User: The target is the DUF3168 domain-containing protein from Ligilactobacillus: MTPDQLIYDYLFELSLDAGYTTYDHLPLESENAPYPFVVIGAVQTIPTTTKNAVYGQITVNIDVWGNAESRFEVSKIMNDIFVQAMQPVRIQGYSIRLRIDRSDNQIIQDMSVPNTILNHGMLTLIFNIN

The starting antibody Fv has heavy (HC) and light (LC) chains, each numbered sequentially: VH: QVQLQESGPGLVKPSETLSLTCTVSGFSGRYYAFHWVRQAPGKGLEWLGVIDLAEGTGYNTPFTSRLTISVDTSKNQFSLKLSSVTAADTAVYYCARTNITYLAHWGQGTLVTVSS VL: EIVLTQSPDFQSVTPKEKVTITCRASQSFIFNVHWYQQKPDQSPKLLIKHTSTLHSGIPSRFSGSGSGTDFTLTINSLEAEDAATYYCQQQYDWTVTFGQGTKLEIK

Computed backbone of the complex, before any changes:
């Protein structure tokens, strides 16, 4: 298994284990995804996870979506994922370390859905892999 | 439902090798790791080591010269060998599985007594 | 090496009372602890994962909190069945560390 796929699977499982609704794609409006939810991996209508395997570094982008009333909850989910990702782990022989100094997050309001204001958390995690 | 079952001899003589096997009802999952943990009578939990399905191992520092953990995926088993045992190695031995960093699934434990 | 030190080692408690058990890490770069309950002659049972997340099937009277080096397990209204030994645990890289345990018994 490649380090890229390991980290995708690890973060997906981490989000599920924390109790969050988690997708590998941005769900369609017709899927009626319950807010809030987490997106890890390929997303066909917004930027997906960016992988950059330079000198054993991998970048993963995670999106957290909430309705207009969920700004605090979106922030909490982002912080929970970030804090759990700080935990150094070894998986399948790889040592996985978060670059805290190079990782970031932000929350913006999204109005791309008609008559709806959404809170969109964007979390960029950079890992050193050995 | 994941289940783990320890098996092996309950009595081992000093200086010999303690050998235990854990049978697991679910070896699926790419990031699962399998652990051995022991508990001497009246004492706390002591982590011994871990193996994953890529055969990567980690051992607790005091045991690095005596402990070998191995896995046989064709039999859904992982095993512990602890060489040169003494009475201090008398304990209940547990096998356990992690999902990420916590041990959600434990065997029932097997008492191993080291005595002449 | 990371050492987890629990406090207290032993506590005799009255039913319905609130009980708090602490777990202190020797180094500040651990970020999560997990909590286990062990009754006599039984395997440990996971209660709290990732510091504050209640494991499936665990009563809501159990809760966890903490960050940095200081973590707590709280039992908000102790029941007789909660008499047991409690352990905190962390994993750094491969290495798993347990606290020394806290034994609770009922008055």
């Amino acid at each position: 298994m490649t380090p890229d796929q390991l980290i995708y699977d690890y973060l997906f499982e981490l989000s599920l284990d924390a109790g969050y609704t988690t997708y590998d794609h941005l769900p369609l409006e017709s899927e009626n995804a319950p807010y809030p939810f987490v997106v890890i991996g390929a997303v066909q209508t917004i930027p997906t996870t960016t992988k950059n395997a330079v000198y054993g570094q991998i970048t993963v982008n995670i999106d957290v979506w909430g309705n207009a009333e969920s700004r605090f909850e979106v922030s909490k989910i982002m912080n929970d994922i970030f804090v759990q990702a700080m935990q150094p782990v070894r998986i399948q022989g790889y040592s996985i370390r978060l670059r805290i100094d190079r990782s970031d997050n932000q929350i913006i309001q999204d109005m791309s859905v008609p008559n709806t204001i959404l809170n969109h958390g964007m979390l960029t995690l950079i890992f050193n892999i050995n | 439902q994941v289940q783990l079952q320890e098996s092996g001899p309950g009595l081992v003589k000093p200086s010999e090798t303690l050998s235990l096997t854990c049978t697991v009802s679910g070896f699926s999952g790419r990031y699962y790791a399998f652990h051995w943990v022991r508990q001497a009578p009246g004492k706390g939990l002591e982590w011994l080591g871990v193996i994953d399905l890529a055969e990567g191992t980690g051992y607790n520092t005091p045991f690095t010269s005596r402990l070998t953990i191995s896995v046989d995926t064709s039999k859904n088993q992982f095993s512990l060998k602890l060489s040169s045992v003494t009475a201090a190695d008398t304990a209940v031995y547990y096998c356990a599985r992690t999902n990420i960093t916590y041990l959600a699934h434990w065997g029932q434990g097997t008492l191993v007594t080291v005595s002449s | 090496e990371i050492v987890l030190t629990q406090s207290p080692d032993f506590q005799s408690v009255t039913p319905k009372e609130k009980v708090t058990i602490t777990c202190r890490a020797s180094q500040s770069f651990i970020f999560n602890v997990h909590w286990y309950q062990q009754k006599p002659d039984q395997s440990p049972k996971l209660l709290i994962k990732h510091t504050s997340t209640l494991h499936s099937g665990i009563p809501s009277r159990f809760s966890g909190s903490g960050s940095g080096t200081d973590f707590t397990l709280t039992i908000n209204s102790l029941e007789a069945e909660d008499a047991a030994t409690y352990y905190c645990q962390q994993q750094y890289d491969w290495t798993v560390t347990f606290g020394q345990g806290t034994k609770l018994e009922i008055k």

Expert: All structures and outcomes here are computed predictions, so real binding may differ.

User: I'm curious whether HC p.Gly56Ser holds the target more firmly than the starting design.

Expert: Yes, it is predicted to bind more firmly. In CDR-H2, glycine makes no steady contact, while serine grazes target Arg90 and Gly93, possibly improving the fit at the edge. This mutant becomes the template, the best design so far, on which new mutations are made.

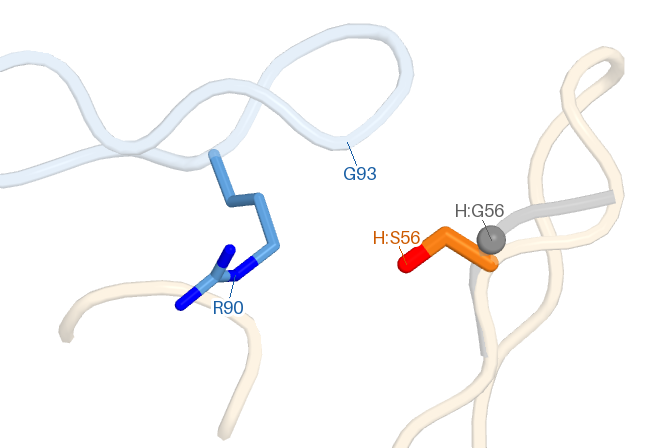
HC p.Gly56Ser, with the old residue gray, the new one orange, and target Arg90 and Gly93 blue. Dashes in these pictures mark polar contacts in a single prediction; the text follows the consensus of the predictions, so the two can differ.

User: HC p.Tyr31Ile: keep or toss, binding-wise?

Expert: Keep; predicted binding improves, and it joins the template. The CDR-H1 tyrosine hydrogen-bonds to target Glu13 and rests against Glu13 and Ile91. Isoleucine retains Ile91, reaches Asp9 and Tyr10, and makes a backbone hydrogen bond with Glu13. A compact hydrophobic side chain seems to fit this helix face better.

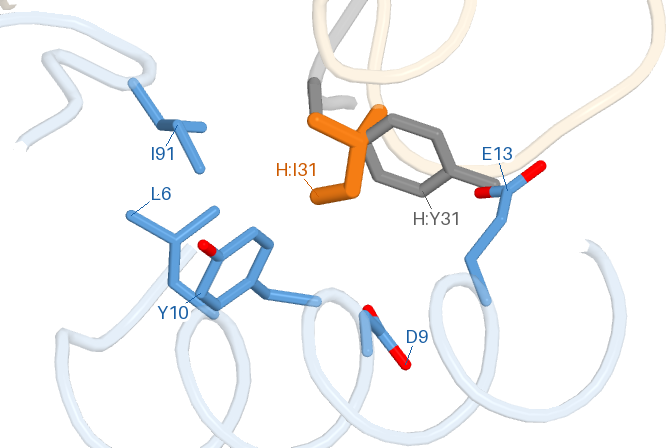
HC p.Tyr31Ile with target Leu6, Asp9, Tyr10, Glu13 and Ile91.

User: Does combining HC p.Asp52Asn, LC p.Tyr92Val and LC p.Asp93Gly improve recognition?

Expert: No, predicted recognition is far worse. In the template, HC Asp52 in CDR-H2 hydrogen-bonds to the backbone of target Gln92 and Gly93. In CDR-L3, LC Tyr92 lies against target Pro88, and LC Asp93 forms salt bridges with target Arg90 and Arg97. The mutant cannot be placed reliably, and this result singles out no mutation.

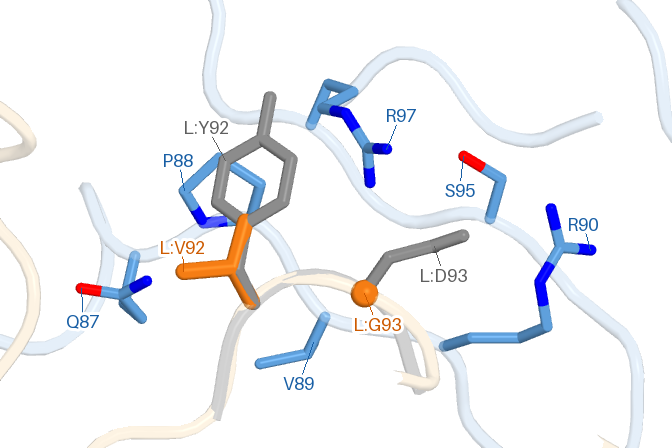
LC p.Tyr92Val and LC p.Asp93Gly overlaid on the template's pose, with target Pro88, Arg90 and Arg97.

User: Is LC p.Phe29Ile an upgrade?

Expert: No, more of a predicted sidegrade, so the template stands. The CDR-L1 phenylalanine only brushes target Gln87 and Pro88, and isoleucine only Pro88, leaving little contact at stake.

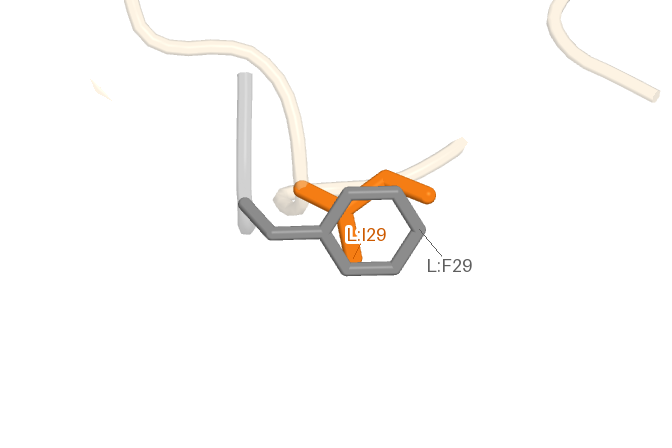
LC p.Phe29Ile, with no target residue near enough to draw.

User: Where does HC p.Ile100Arg stand relative to the template?

Expert: Behind it in predicted binding. The CDR-H3 isoleucine covers Tyr10, Glu13, Leu14 and Asp17 along the target helix. Arginine keeps only Tyr10 and adds target Ile91. It forms no salt bridge with the nearby acids, so its charge apparently does not repay the lost packing.

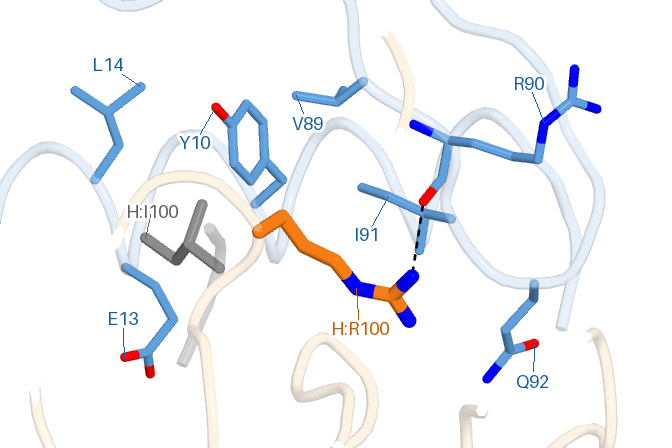
HC p.Ile100Arg with target Tyr10, Glu13, Leu14 and Ile91.

User: Would LC p.Thr53Leu outcompete the template?

Expert: Plausibly not; they are predicted to be evenly matched. This CDR-L2 position trades a glancing touch on target Asp17 for contact with Ala18, apparently too little to matter. Threonine stays.

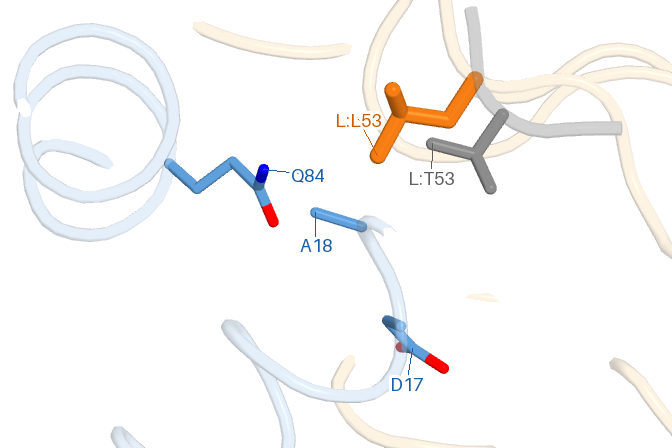
LC p.Thr53Leu with target Asp17, Ala18 and Gln84.

User: I'd like to know whether LC p.Asp93Glu leaves the target bound more firmly.

Expert: No, just as firmly in the prediction, so aspartate stays. Glutamate keeps the salt bridge to target Arg97 and the backbone bond to Pro88. It loses target Arg90 but hydrogen-bonds to Ser95, while LC Tyr92 gains a bond to target Arg97. Either acid seems to suit this basic patch.

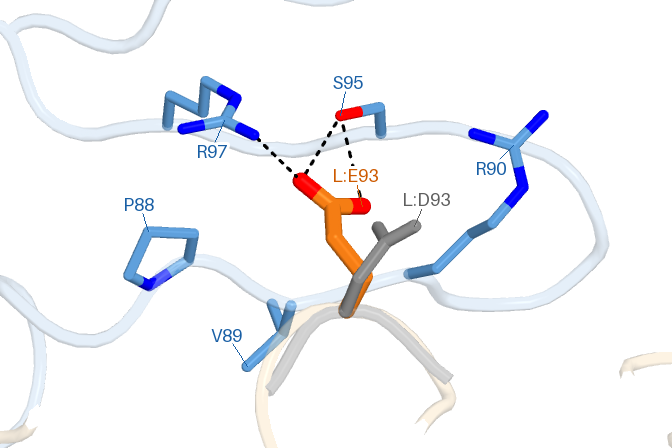
LC p.Asp93Glu with target Pro88, Arg90, Ser95 and Arg97.

User: LC p.Asp93Trp: keep or toss?

Expert: Toss; modelled binding worsens. Tryptophan spreads over target Pro88, Val89, Ser95, Ile96 and Arg97, but gives up aspartate's salt bridges and backbone hydrogen bonds. Broader contact seems a poor substitute for those polar pairings.

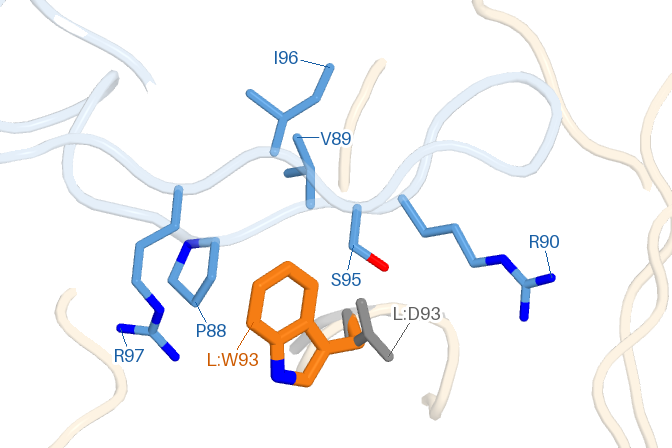
LC p.Asp93Trp with target Pro88, Val89, Arg90, Ser95, Ile96 and Arg97.

User: Does HC p.Ala54Arg confer improved recognition?

Expert: No; predicted recognition is about the same, and alanine remains. Both residues touch target Gln92 from CDR-H2. Arginine also bonds to its backbone and reaches target Tyr94, while HC Arg30 loses target Phe12. The cost of ordering a long, flexible side chain may offset the gains.

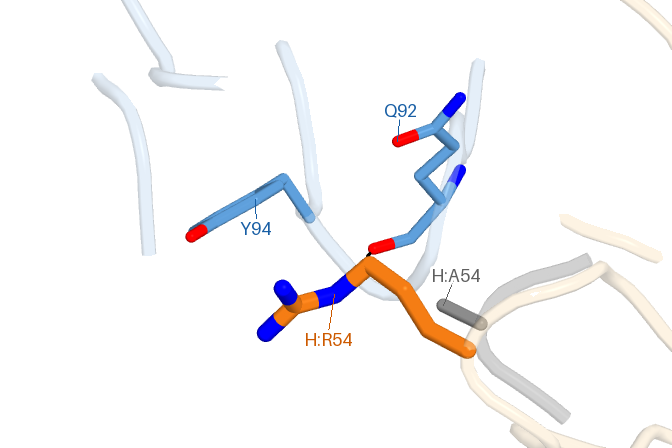
HC p.Ala54Arg with target Gln92 and Tyr94.

User: Is HC p.Ile100Leu with HC p.Tyr102Lys and LC p.Phe31Ile an upgrade?

Expert: Yes, a predicted upgrade, and all three enter the template. HC Leu100 covers the same helix residues as isoleucine. Also in CDR-H3, HC Lys102 replaces tyrosine's hydrogen bond to target Asp17 with a salt bridge. LC Ile31 in CDR-L1 still lies against target Met86 and Gln87, but loses Pro88 and a backbone bond with Gln87. The new charge pair may help, though no mutation's share is isolated.

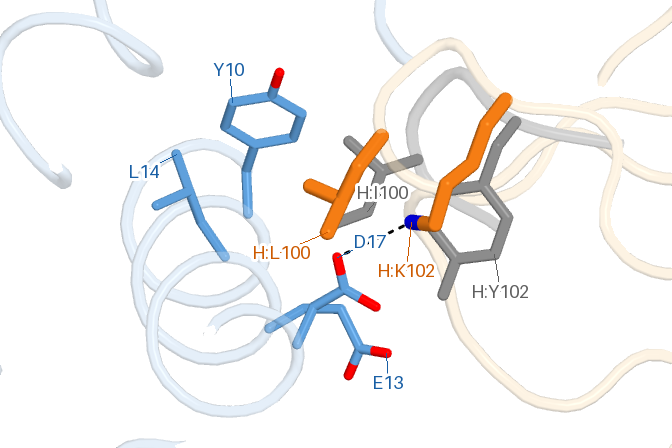
HC p.Ile100Leu and HC p.Tyr102Lys with target Tyr10, Glu13, Leu14 and Asp17.

User: Where does LC p.Trp94Gln stand against this template?

Expert: Level with it in predicted binding, so tryptophan is retained. Both side chains lean on target Arg90 from CDR-L3, suggesting that this contact needs no aromatic ring.

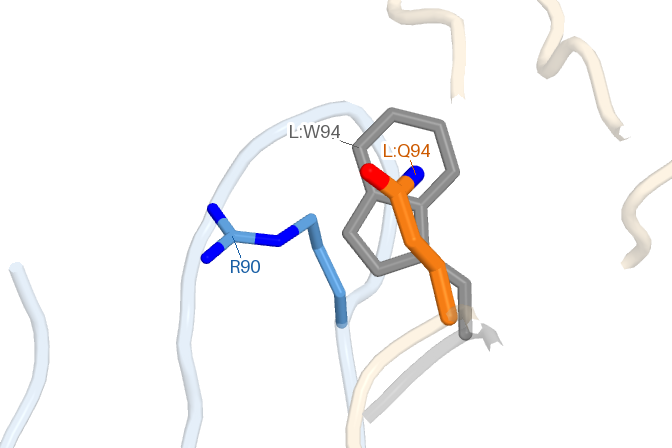
LC p.Trp94Gln with target Arg90.

User: Would a mutant with HC p.Ile31Met, LC p.His50Thr and LC p.Gln91His outcompete the template?

Expert: No, it is expected to lose. HC Met31 keeps isoleucine's partners, and LC His91 in CDR-L3 keeps the backbone bond with target Gln87. LC Thr50 in CDR-L2 still touches target Gln84 but lacks histidine's hydrogen bonds to Asp17 and Gln84. CDR-H3 also loses some packing. The missing bonds are a plausible cause, but the mutations are only seen together.

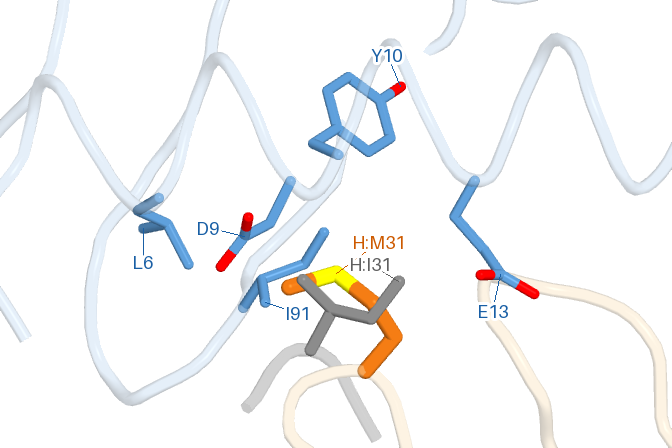
HC p.Ile31Met with target Asp9, Tyr10, Glu13 and Ile91.

User: I wonder whether LC p.Asp93Gly alone gives a firmer hold.

Expert: No, the predicted hold is far weaker. Glycine merely skims target Pro88 and Arg90, without the salt bridges or the backbone bond to Pro88, and it may loosen the loop too. This could explain much of the decline in the earlier triple mutant containing it.

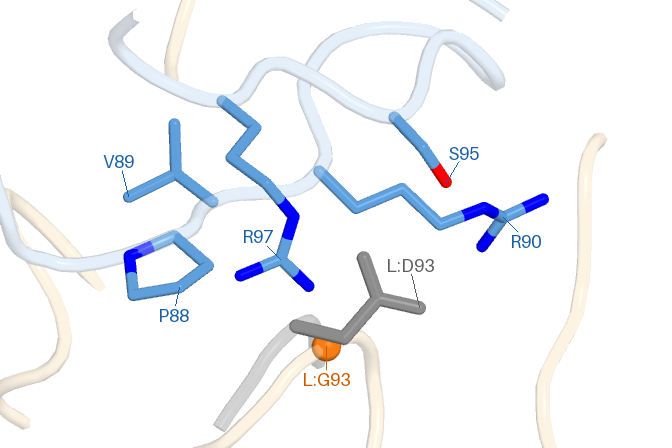
LC p.Asp93Gly with target Pro88, Arg90 and Arg97.

User: HC p.Leu100Trp: keep or toss?

Expert: Toss; computed binding worsens sharply. Tryptophan meets the same target residues as leucine, but neighbouring HC Asn99 loses its hydrogen bond to target Glu13. The bulky ring may crowd the loop against the helix, though the contacts alone do not explain so large a drop.

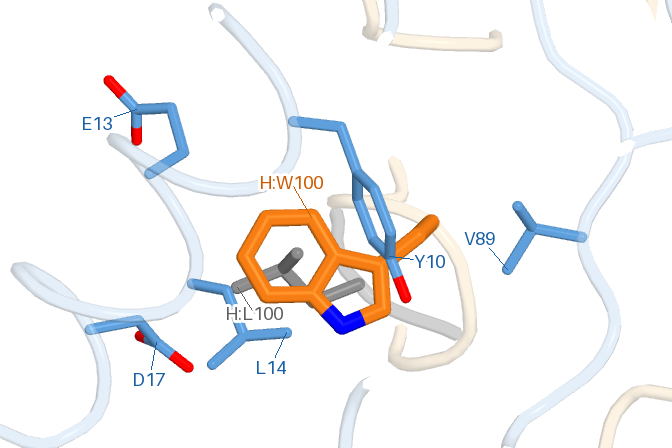
HC p.Leu100Trp with target Tyr10, Glu13, Leu14 and Asp17.

User: Does HC p.Asp52Thr improve recognition?

Expert: No, predicted recognition falls steeply, and no reliable bound arrangement emerges. Aspartate's carboxylate is well suited to accepting hydrogen bonds from the backbone of target Gln92 and Gly93. Neutral, branched threonine probably cannot reproduce that grip on the loop.

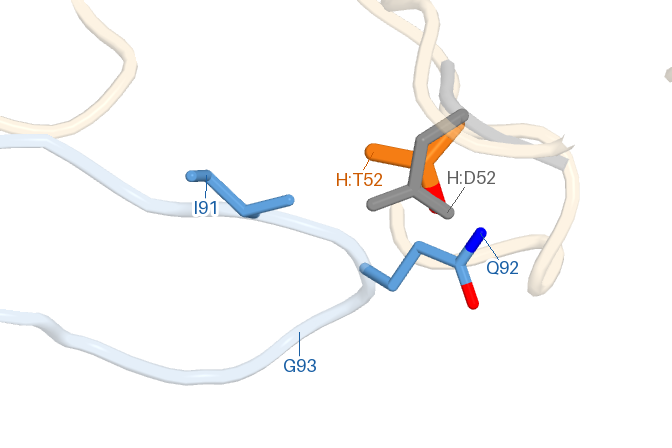
HC p.Asp52Thr overlaid on the template's pose, with target Ile91, Gln92 and Gly93.

User: Is HC p.Ile31Arg an upgrade?

Expert: No, a large predicted downgrade. Arginine gains a salt bridge to target Glu13 but abandons Asp9, Tyr10 and Ile91. As with the original tyrosine, a polar side-chain link to Glu13 appears worth less than compact hydrophobic packing.

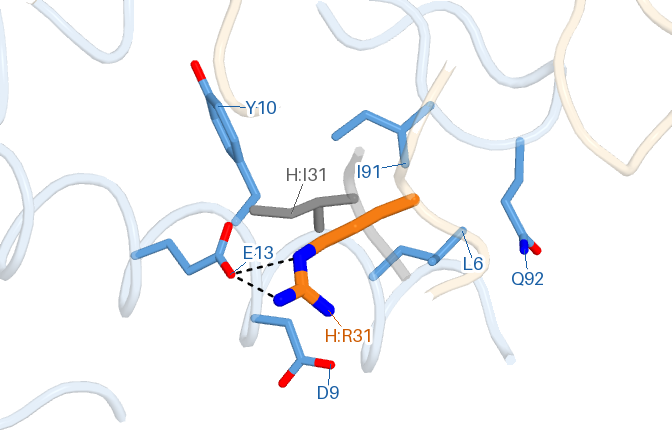
HC p.Ile31Arg with target Asp9, Tyr10, Glu13 and Ile91.

User: Where does HC p.Arg30Ser with LC p.Gln91Asn and LC p.Trp94Gln stand?

Expert: Behind the template in predicted binding. HC Ser30 in CDR-H1 reduces the salt bridge with target Asp9 to a hydrogen bond. LC Asn91 keeps the backbone bond with target Gln87, and LC Gln94 adds one to target Arg90. Nearby, LC Asp93 loses its links to target Pro88 and Arg97. Since LC p.Trp94Gln alone is neutral, the other mutations or the combination are likelier causes.

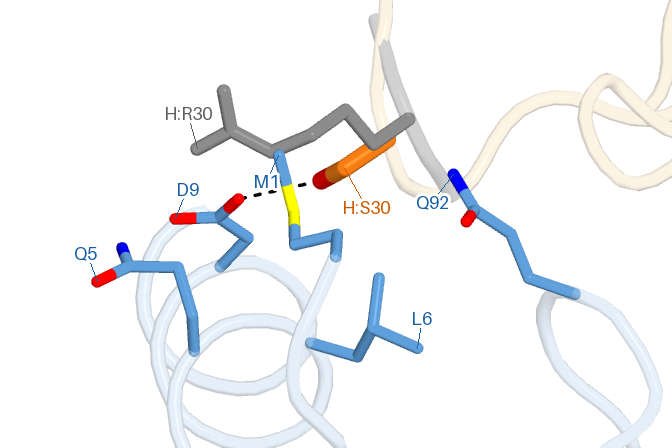
HC p.Arg30Ser with target Met1, Asp9 and Gln92.

User: Which design is best overall?

Expert: The template carrying HC p.Tyr31Ile, HC p.Gly56Ser, HC p.Ile100Leu, HC p.Tyr102Lys and LC p.Phe31Ile. It is predicted to bind far better than the start, with a confidently modelled interface.

Its sequence is: VH: QVQLQESGPGLVKPSETLSLTCTVSGFSGRIYAFHWVRQAPGKGLEWLGVIDLAESTGYNTPFTSRLTISVDTSKNQFSLKLSSVTAADTAVYYCARTNLTKLAHWGQGTLVTVSS VL: EIVLTQSPDFQSVTPKEKVTITCRASQSFIINVHWYQQKPDQSPKLLIKHTSTLHSGIPSRFSGSGSGTDFTLTINSLEAEDAATYYCQQQYDWTVTFGQGTKLEIK

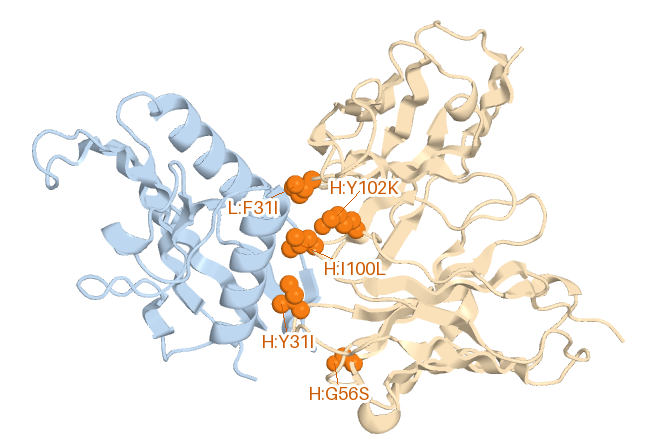
The whole final complex, with the target pale blue, the binder pale orange and side chains that differ from the start as orange spheres.

User: What does this target want from a binder?

Expert: The predictions favor medium-sized aliphatic side chains at HC 31 and HC 100, against the target helix from Asp9 to Asp17. They also favor aspartate at HC 52 for the backbone of target Gln92 and Gly93, serine over glycine at HC 56, and an acid at LC 93 facing target Arg97.

With less certainty, because the evidence comes from combined mutations, they favor positive charges at HC 30 and HC 102, opposite target Asp9 and Asp17 respectively, and a hydrogen-bonding histidine at LC 50. The substitutions at HC 54, LC 29, LC 53 and LC 94 make little predicted difference alone.

The predictions argue against arginine at HC 31 or HC 100 despite the nearby target acids, tryptophan at HC 100, and removing the carboxylate at HC 52 or LC 93.